Client: The target is an Actinomycetota DUF4307 domain-containing protein, possibly just one domain: MTIDVSAEDEADSRPRLSARAWWAVSAGLAVLIALSSWWGWTVAHQPVRWQDVGFKIISPTQARVTYDVFLYSESPVTCHLRALNTRYDEVGVATQHIDPAAGKAQRLTVTLATTEEATTAVVHYCEASS

The starting antibody Fv, numbered sequentially along each chain, is: VH: QVQLQESGAEVMKPGASVKISCKATGYTITDYLMEWVKQRPGHGLEWIGEIDVERGIIYYNEKFKGKATFTADTSSNTAYMQLSSLTSEDSAVYYCARFDGDHAYWGQGTTLTVSS VL: DIELTQSPATLSVTPGDSVSLSCRASQSVGYILHWYQQKSHESPRLLIKYATKLQSGIPSRFSGSGSGTDFTLSINSVETEDFGMYFCQQGLVLPFTFGGGTKLEIK

Computed backbone of the complex, before any changes:
Amino acid sequence: MTIDVSAEDEADSRPRLSARAWWAVSAGLAVLIALSSWWGWTVAHQPVRWQDVGFKIISPTQARVTYDVFLYSESPVTCHLRALNTRYDEVGVATQHIDPAAGKAQRLTVTLATTEEATTAVVHYCEASS
Amino acid sequence: QVQLQESGAEVMKPGASVKISCKATGYTITDYLMEWVKQRPGHGLEWIGEIDVERGIIYYNEKFKGKATFTADTSSNTAYMQLSSLTSEDSAVYYCARFDGDHAYWGQGTTLTVSS
Amino acid sequence: DIELTQSPATLSVTPGDSVSLSCRASQSVGYILHWYQQKSHESPRLLIKYATKLQSGIPSRFSGSGSGTDFTLSINSVETEDFGMYFCQQGLVLPFTFGGGTKLEIK
């Protein structure tokens, strides 16, 4: 009756790949895990989020945007809005400071002056300032 | 050509309600937002809110929520503001207006006097 | 809410003088600031739109300047018809707000 031999030998024979190929696979997985973890951490710690609620074209020279902003840090936030024509040219822009004293979640309605009639108006982006 | 004609002056008792009308001529009230403004001596001008008649959307200044109610009748091209539970603080001149970026059109003003 | 502070509260001048009226906002309103004139027993009249643009039908002696938080209405060579109340209004963010006004009166 053969005994045992597979247990000891398996400890030394576990690498079916060369040591260099095993390191390459392990290094690649470690890099992917690190990048995924870092990416997930940066997404979870964004200082501000926003979403468009709606817009209205008031006249050939005026548009209005309603949007929500969500503050996740104490940093001052500034939102940049734009109005576009049918060619996607920016025909109006506006900048709105977000007062954190008004709450962590705010709904704001902002007016944009336009140089020609817009067809849409949106929040371009919001940013935390230094 | 654009004109906003408000209803006449009102004298009311505390606790009553009043409805101020604003008839637009020279344009259709569904095409532009209608603004309402209060003017009281010593307190300046206060924006009450606005109505988007086309979409049925109303924005009230927080100071006037529960006090003012906006409505409109497209068949008569007339906007309305109702003020409820009147007090002496509501004695003022009330304007309807259109602020469209190119022009500012104002009604002639409706004087409301609330006296006990 | 954005507060608009106008100064001076009263400005007494002789016809022919040139004057400047100030409006300061509690936070930036960009260029979306408008100037109105209101005479006794009348509705307000738009003078200057978007801080600097003269409304049609308004005499060229009126001009506006400024952006952000500090704005100025200038009247070059005041005429007797110019006496009355002047106020600024921000049109950027709801709720719209008005300044307390500057009374221009004859000395």

How does it sit?

Consultant: Mostly against the target's strands. Heavy Asp52 and Glu54 form salt bridges with target Lys56, and heavy Glu50 with target Arg64. Light CDR-L3 pairs backbones with target Thr109 and Thr111. Every structure and outcome here is computed, not measured.

Client: The first round combines light Val93Tyr and Phe96Asp in CDR-L3. Val93 grazes target Gln96, Thr109 and Val110; Phe96 grazes target Arg64 and Thr111. Do they help or harm binding?

Consultant: They harm predicted binding. No reliable pose emerges, so the cause is unclear.

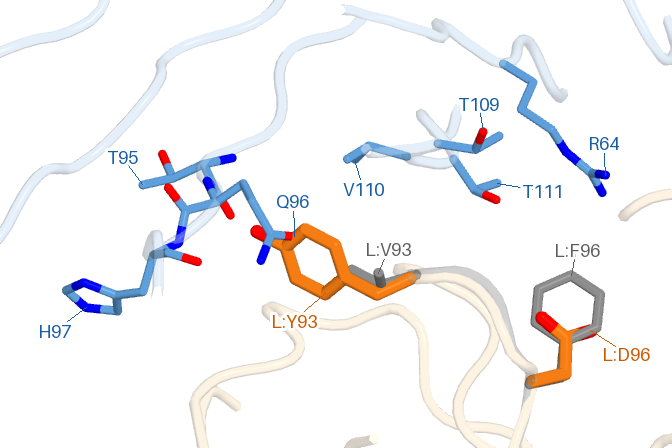
Light Val93Tyr and Phe96Asp overlaid on the earlier pose near target Arg64 and Val110, with old side chains gray, new orange and target residues blue. Here and below, any dashes link polar atoms that lie close in one sampled model; the discussion ignores those that don't recur across predictions.

Client: Light Leu92 and Leu94 make that backbone pairing and rest on target Val110 and Thr109, respectively. How do Leu92Thr and Leu94Ser affect the bound state?

Consultant: It is predicted to be destabilised, and placement becomes uncertain. Small polar side chains may cover the strand too poorly.

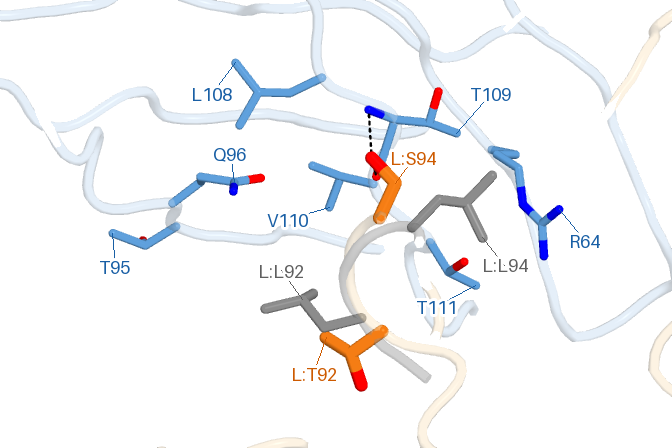
Light Leu92Thr and Leu94Ser near target Thr109, Val110 and Thr111.

Client: Heavy Leu33 in CDR-H1 lies against target Lys56 and Ile58. Light Tyr50 in CDR-L2 hydrogen-bonds to target Gln62 and contacts Ala113. True or false: heavy Leu33Val with light Tyr50Leu changes binding little.

Consultant: False; predicted binding deteriorates sharply, without a dependable pose. Valine's shorter reach or the missing hydroxyl and ring could be responsible.

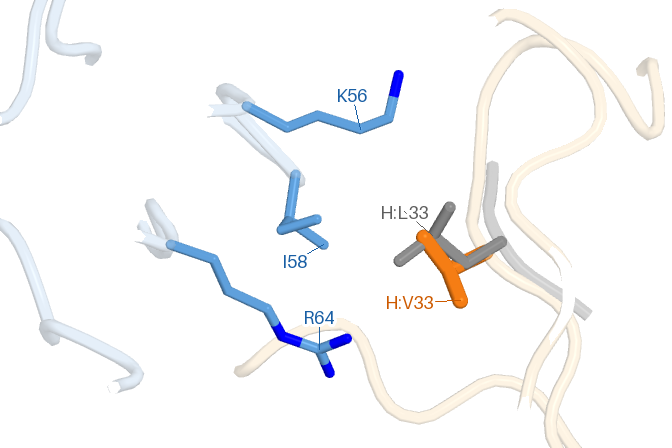
Heavy Leu33Val near target Lys56 and Ile58.

Client: Heavy Arg55 in CDR-H2 hydrogen-bonds to target Phe55's backbone and leans on Lys56 despite their like charges. Heavy Asp102 in CDR-H3 hydrogen-bonds to target Thr61. Is Arg55Ser with Asp102Arg an improvement or a regression?

Consultant: A large predicted regression. The pose is unresolved, though both hydrogen bonds are plausibly at risk.

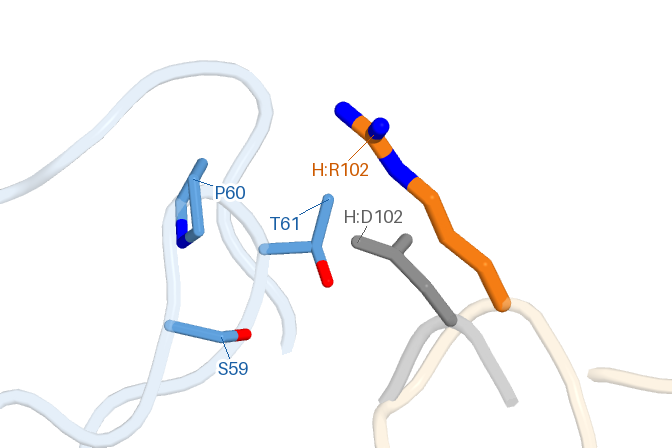
Heavy Asp102Arg near target Ser59 and Thr61.

Client: Neither heavy Ile57 in CDR-H2 nor light Tyr31 in CDR-L1 steadily touches the target. Do heavy Ile57Asp and light Tyr31Ile help or harm?

Consultant: They help predicted binding, and this becomes the running best. Neither new residue makes steady contact, so contacts don't explain it. Aspartate might complement target Lys56 from a distance.

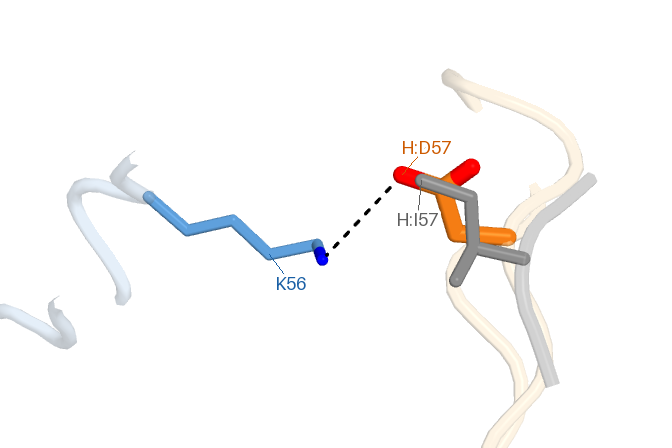
Heavy Ile57Asp near target Lys56.

Client: What do heavy Arg55Val and Asp57Lys do to the bound state, given Arg55's contacts with target Phe55 and Lys56, and Asp57's lack of any?

Consultant: They destabilise it in the prediction. Neither replacement holds a target contact, and losing arginine's backbone bond probably contributes.

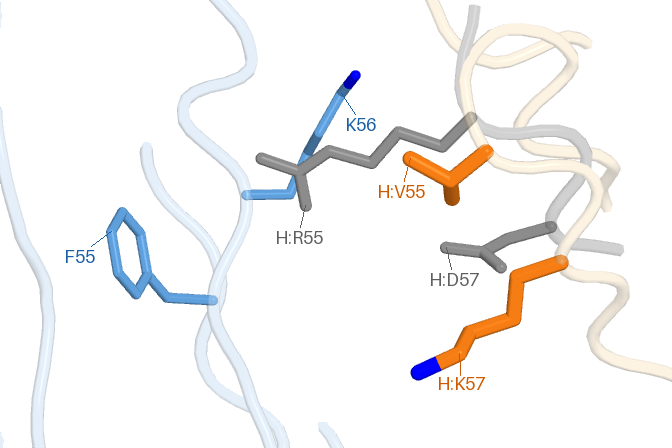
Heavy Arg55Val and Asp57Lys near target Phe55 and Lys56.

Client: Heavy Tyr32 brushes target Ile58, and heavy Asp100 has a backbone hydrogen bond to target Ser59. True or false: Tyr32Leu with Asp100Tyr makes little difference.

Consultant: False; computed binding falls steeply, with no trustworthy pose. A bulky ring may disturb CDR-H3, but neither replacement is isolated.

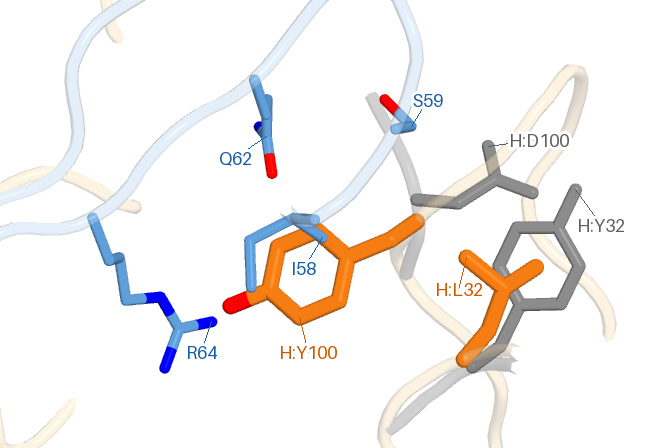
Heavy Tyr32Leu and Asp100Tyr overlaid on the earlier pose near target Ile58 and Ser59.

Client: Is heavy Tyr32Phe with Glu50Asp an improvement or a regression? Tyr32 skims target Ile58, and Glu50 pairs with target Arg64.

Consultant: A large predicted regression, leaving placement uncertain. Aspartate keeps the charge but may be too short for the salt bridge.

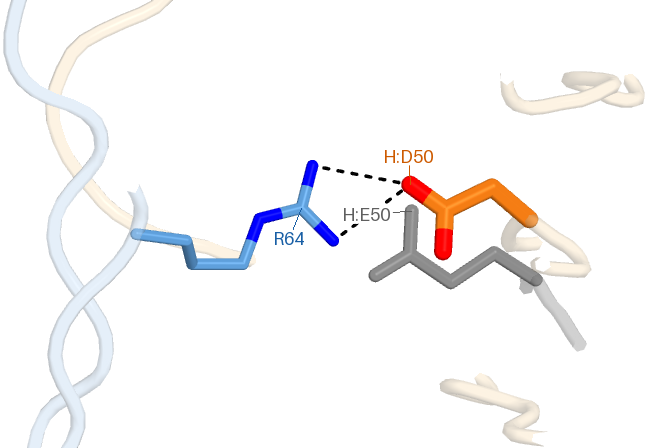
Heavy Glu50Asp near target Arg64.

Client: Heavy Leu33 rests on target Ile58, while heavy Phe99 grazes target Ile58 and Gln62. Do Leu33Trp and Phe99Gln help or harm?

Consultant: They greatly harm predicted binding, and no pose is convincing. Tryptophan may crowd Ile58, or glutamine may remove hydrophobic support.

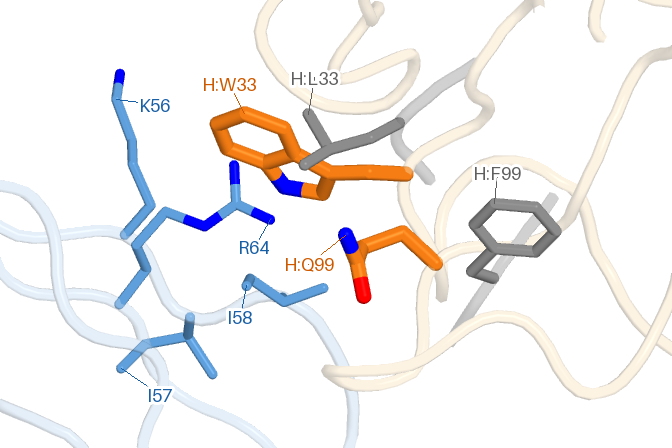
Heavy Leu33Trp and Phe99Gln near target Lys56 and Ile58.

Client: How does the bound state respond to heavy Tyr32Phe, beside target Ile58, with heavy Arg55Pro, where arginine engages target Phe55 and Lys56?

Consultant: It is modelled as destabilised. Phe32 still brushes Ile58, while Pro55 only grazes Lys56 and cannot donate the hydrogen bond. A new salt bridge from heavy Glu35 to target Arg64 apparently doesn't compensate. Since Phe32 permits a pose here, Glu50Asp looks the likelier cause of the earlier large drop.

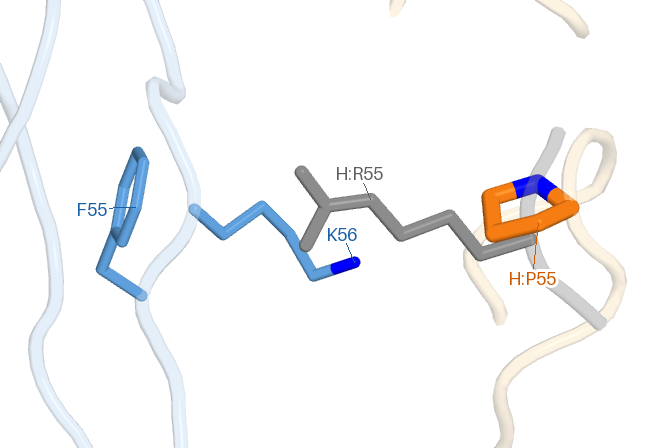
Heavy Arg55Pro near target Phe55 and Lys56.

Client: Heavy Leu33 contacts target Ile58, and heavy Gly101 lightly touches target Thr61 and Gln62. True or false: Leu33Tyr with Gly101Ala changes little.

Consultant: False; predicted binding deteriorates greatly, with no settled pose. Position 33 may need leucine's particular shape, though losing glycine's flexibility could also matter.

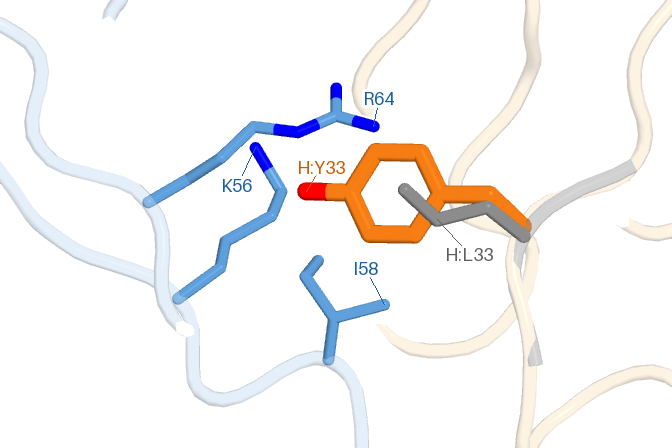
Heavy Leu33Tyr overlaid on the earlier pose near target Lys56 and Ile58.

Client: Heavy Asp57 lacks steady contact, and light Ile32 sits against target Thr111. Is heavy Asp57Ser with light Ile32Phe an improvement or a regression?

Consultant: A predicted regression. Ser57 stays clear, Phe32 spreads over target Thr111, Leu112 and Ala113, and heavy Glu35 and light Phe96 engage target Arg64. But heavy Arg55 loses its hydrogen bond and packing, which may outweigh those gains.

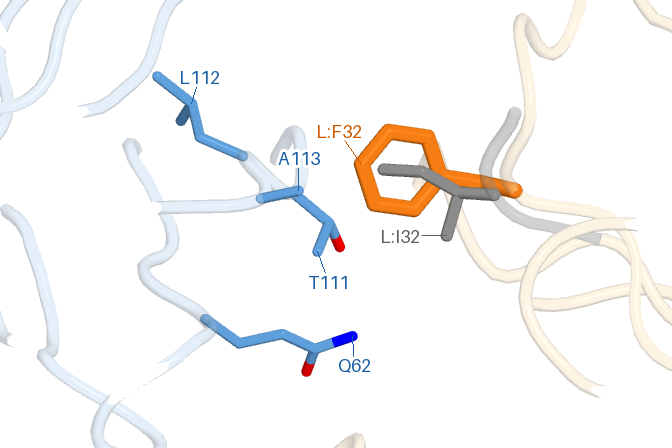
Light Ile32Phe near target Thr111, Leu112 and Ala113.

Client: Light Gly91's backbone bonds to target Thr111, and light Leu94 pairs with and lies against target Thr109. Do Gly91Asp and Leu94Ile help or harm?

Consultant: They harm computed binding. Asp91 keeps its bond and light Phe96 settles against target Arg64, but Ile94 retains only packing. The lost backbone pairing is a plausible cause.

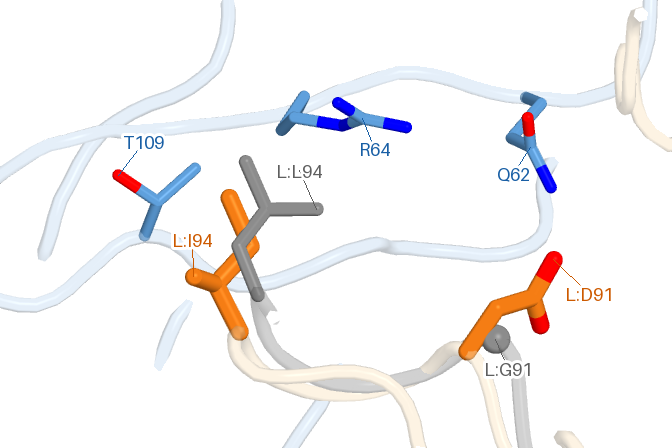
Light Gly91Asp and Leu94Ile near target Gln62, Arg64 and Thr109.

Client: Heavy Arg55 and Asp102 hydrogen-bond to target Phe55 and Thr61, respectively. How do Arg55Ser and Asp102Lys affect the bound state?

Consultant: The prediction has it destabilised. Ser55 bonds to target Lys56 instead, and Lys102 merely grazes Thr61. Light Leu94 gains contact with target Arg64, but light Tyr50 loses its bond to target Gln62, and light Gly91 and Leu92 each lose one to target Thr111. That suggests the whole Fv shifts.

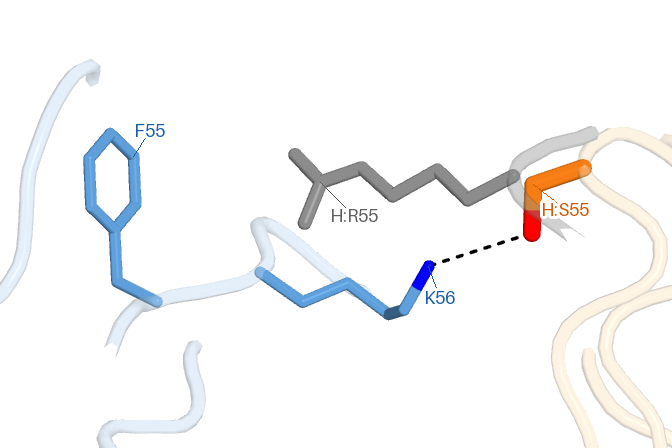
Heavy Arg55Ser near target Phe55 and Lys56.

Client: Heavy Arg55 bonds to target Phe55, and light Tyr50 to target Gln62. True or false: heavy Arg55Ala with light Tyr50Phe matters little.

Consultant: False; predicted binding deteriorates. Ala55 scarcely reaches target Lys56, and heavy Asp52 stops packing there. Phe50 lies against target Gln62 and Ala113 without a hydroxyl to bond. The missing hydrogen bonds probably outweigh new contacts from heavy Glu35 to target Arg64 and light Ile32 to Ala113.

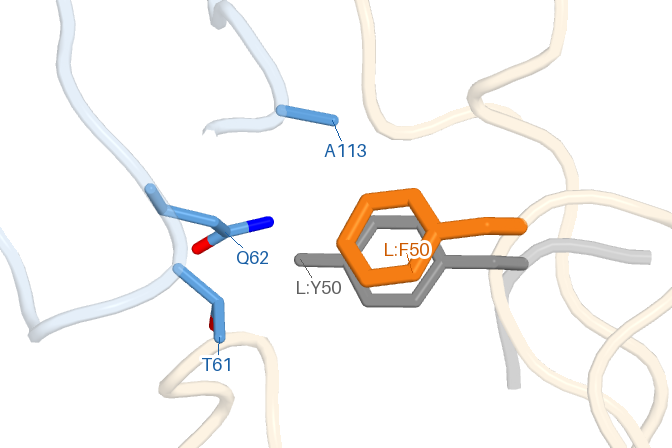
Light Tyr50Phe near target Gln62 and Ala113.

Client: Light Leu92 covers target Val110 and bonds to Thr111, while light Phe96 grazes target Arg64 and Thr111. Is Leu92Phe with Phe96Tyr an improvement or a regression?

Consultant: A large predicted improvement, and the new running best. Phe92 extends across target Ala94, Gln96 and Val110, keeping the backbone pairing with Thr111 though losing its other bond there. Tyr96 hydrogen-bonds to Arg64, and light Ile32 gains packing against target Ala113. Broader coverage and the added hydroxyl may both contribute.

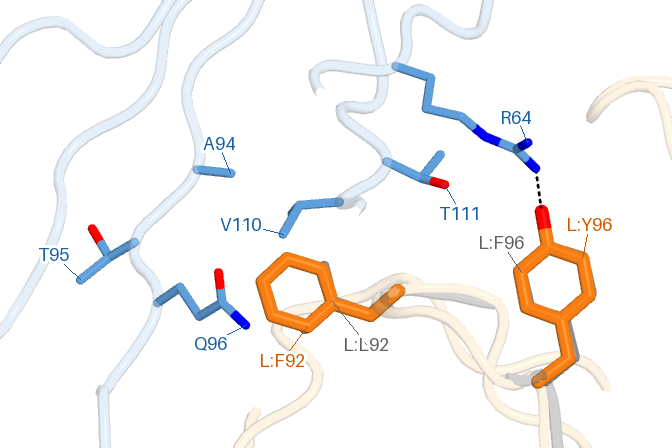
Light Leu92Phe and Phe96Tyr near target Arg64, Ala94, Gln96 and Val110.

Client: Which design is best overall?

Consultant: That one, carrying heavy Ile57Asp and light Tyr31Ile, Leu92Phe and Phe96Tyr. It has a confidently modelled interface and is predicted to bind far better than the start: VH: QVQLQESGAEVMKPGASVKISCKATGYTITDYLMEWVKQRPGHGLEWIGEIDVERGDIYYNEKFKGKATFTADTSSNTAYMQLSSLTSEDSAVYYCARFDGDHAYWGQGTTLTVSS VL: DIELTQSPATLSVTPGDSVSLSCRASQSVGIILHWYQQKSHESPRLLIKYATKLQSGIPSRFSGSGSGTDFTLSINSVETEDFGMYFCQQGFVLPYTFGGGTKLEIK

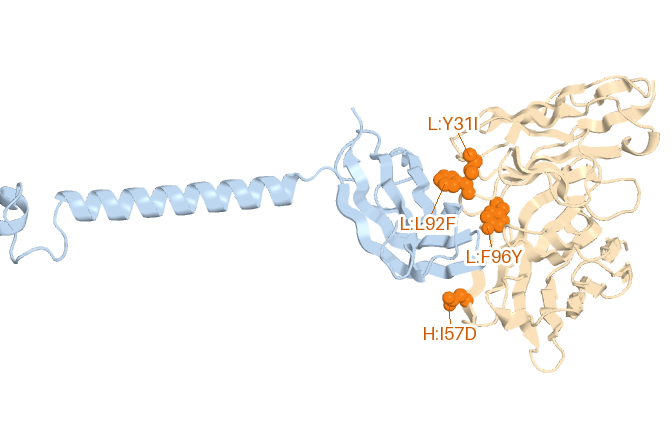
The final complex, with the target pale blue, the binder pale orange and changed side chains as orange spheres.

Client: What does this target want from a binder?

Consultant: The predictions favor acids at heavy 52 and 54 for target Lys56, with heavy Glu50 and light Tyr96 meeting target Arg64. They favor heavy Leu33 against target Ile58, heavy Arg55 reaching target Phe55's backbone, heavy Asp100's backbone bond to target Ser59, and light Tyr50's hydroxyl for target Gln62. Along target Thr109 to Thr111, they favor intact backbone pairing, with an aromatic at light 92 and leucine at light 94.

They disfavor resizing heavy Leu33, shortening heavy Glu50, replacing heavy Arg55, putting positive charge at heavy 102, and using small polar residues at light 92 and 94. Replacements always come in pairs here, so each single-position preference remains an inference.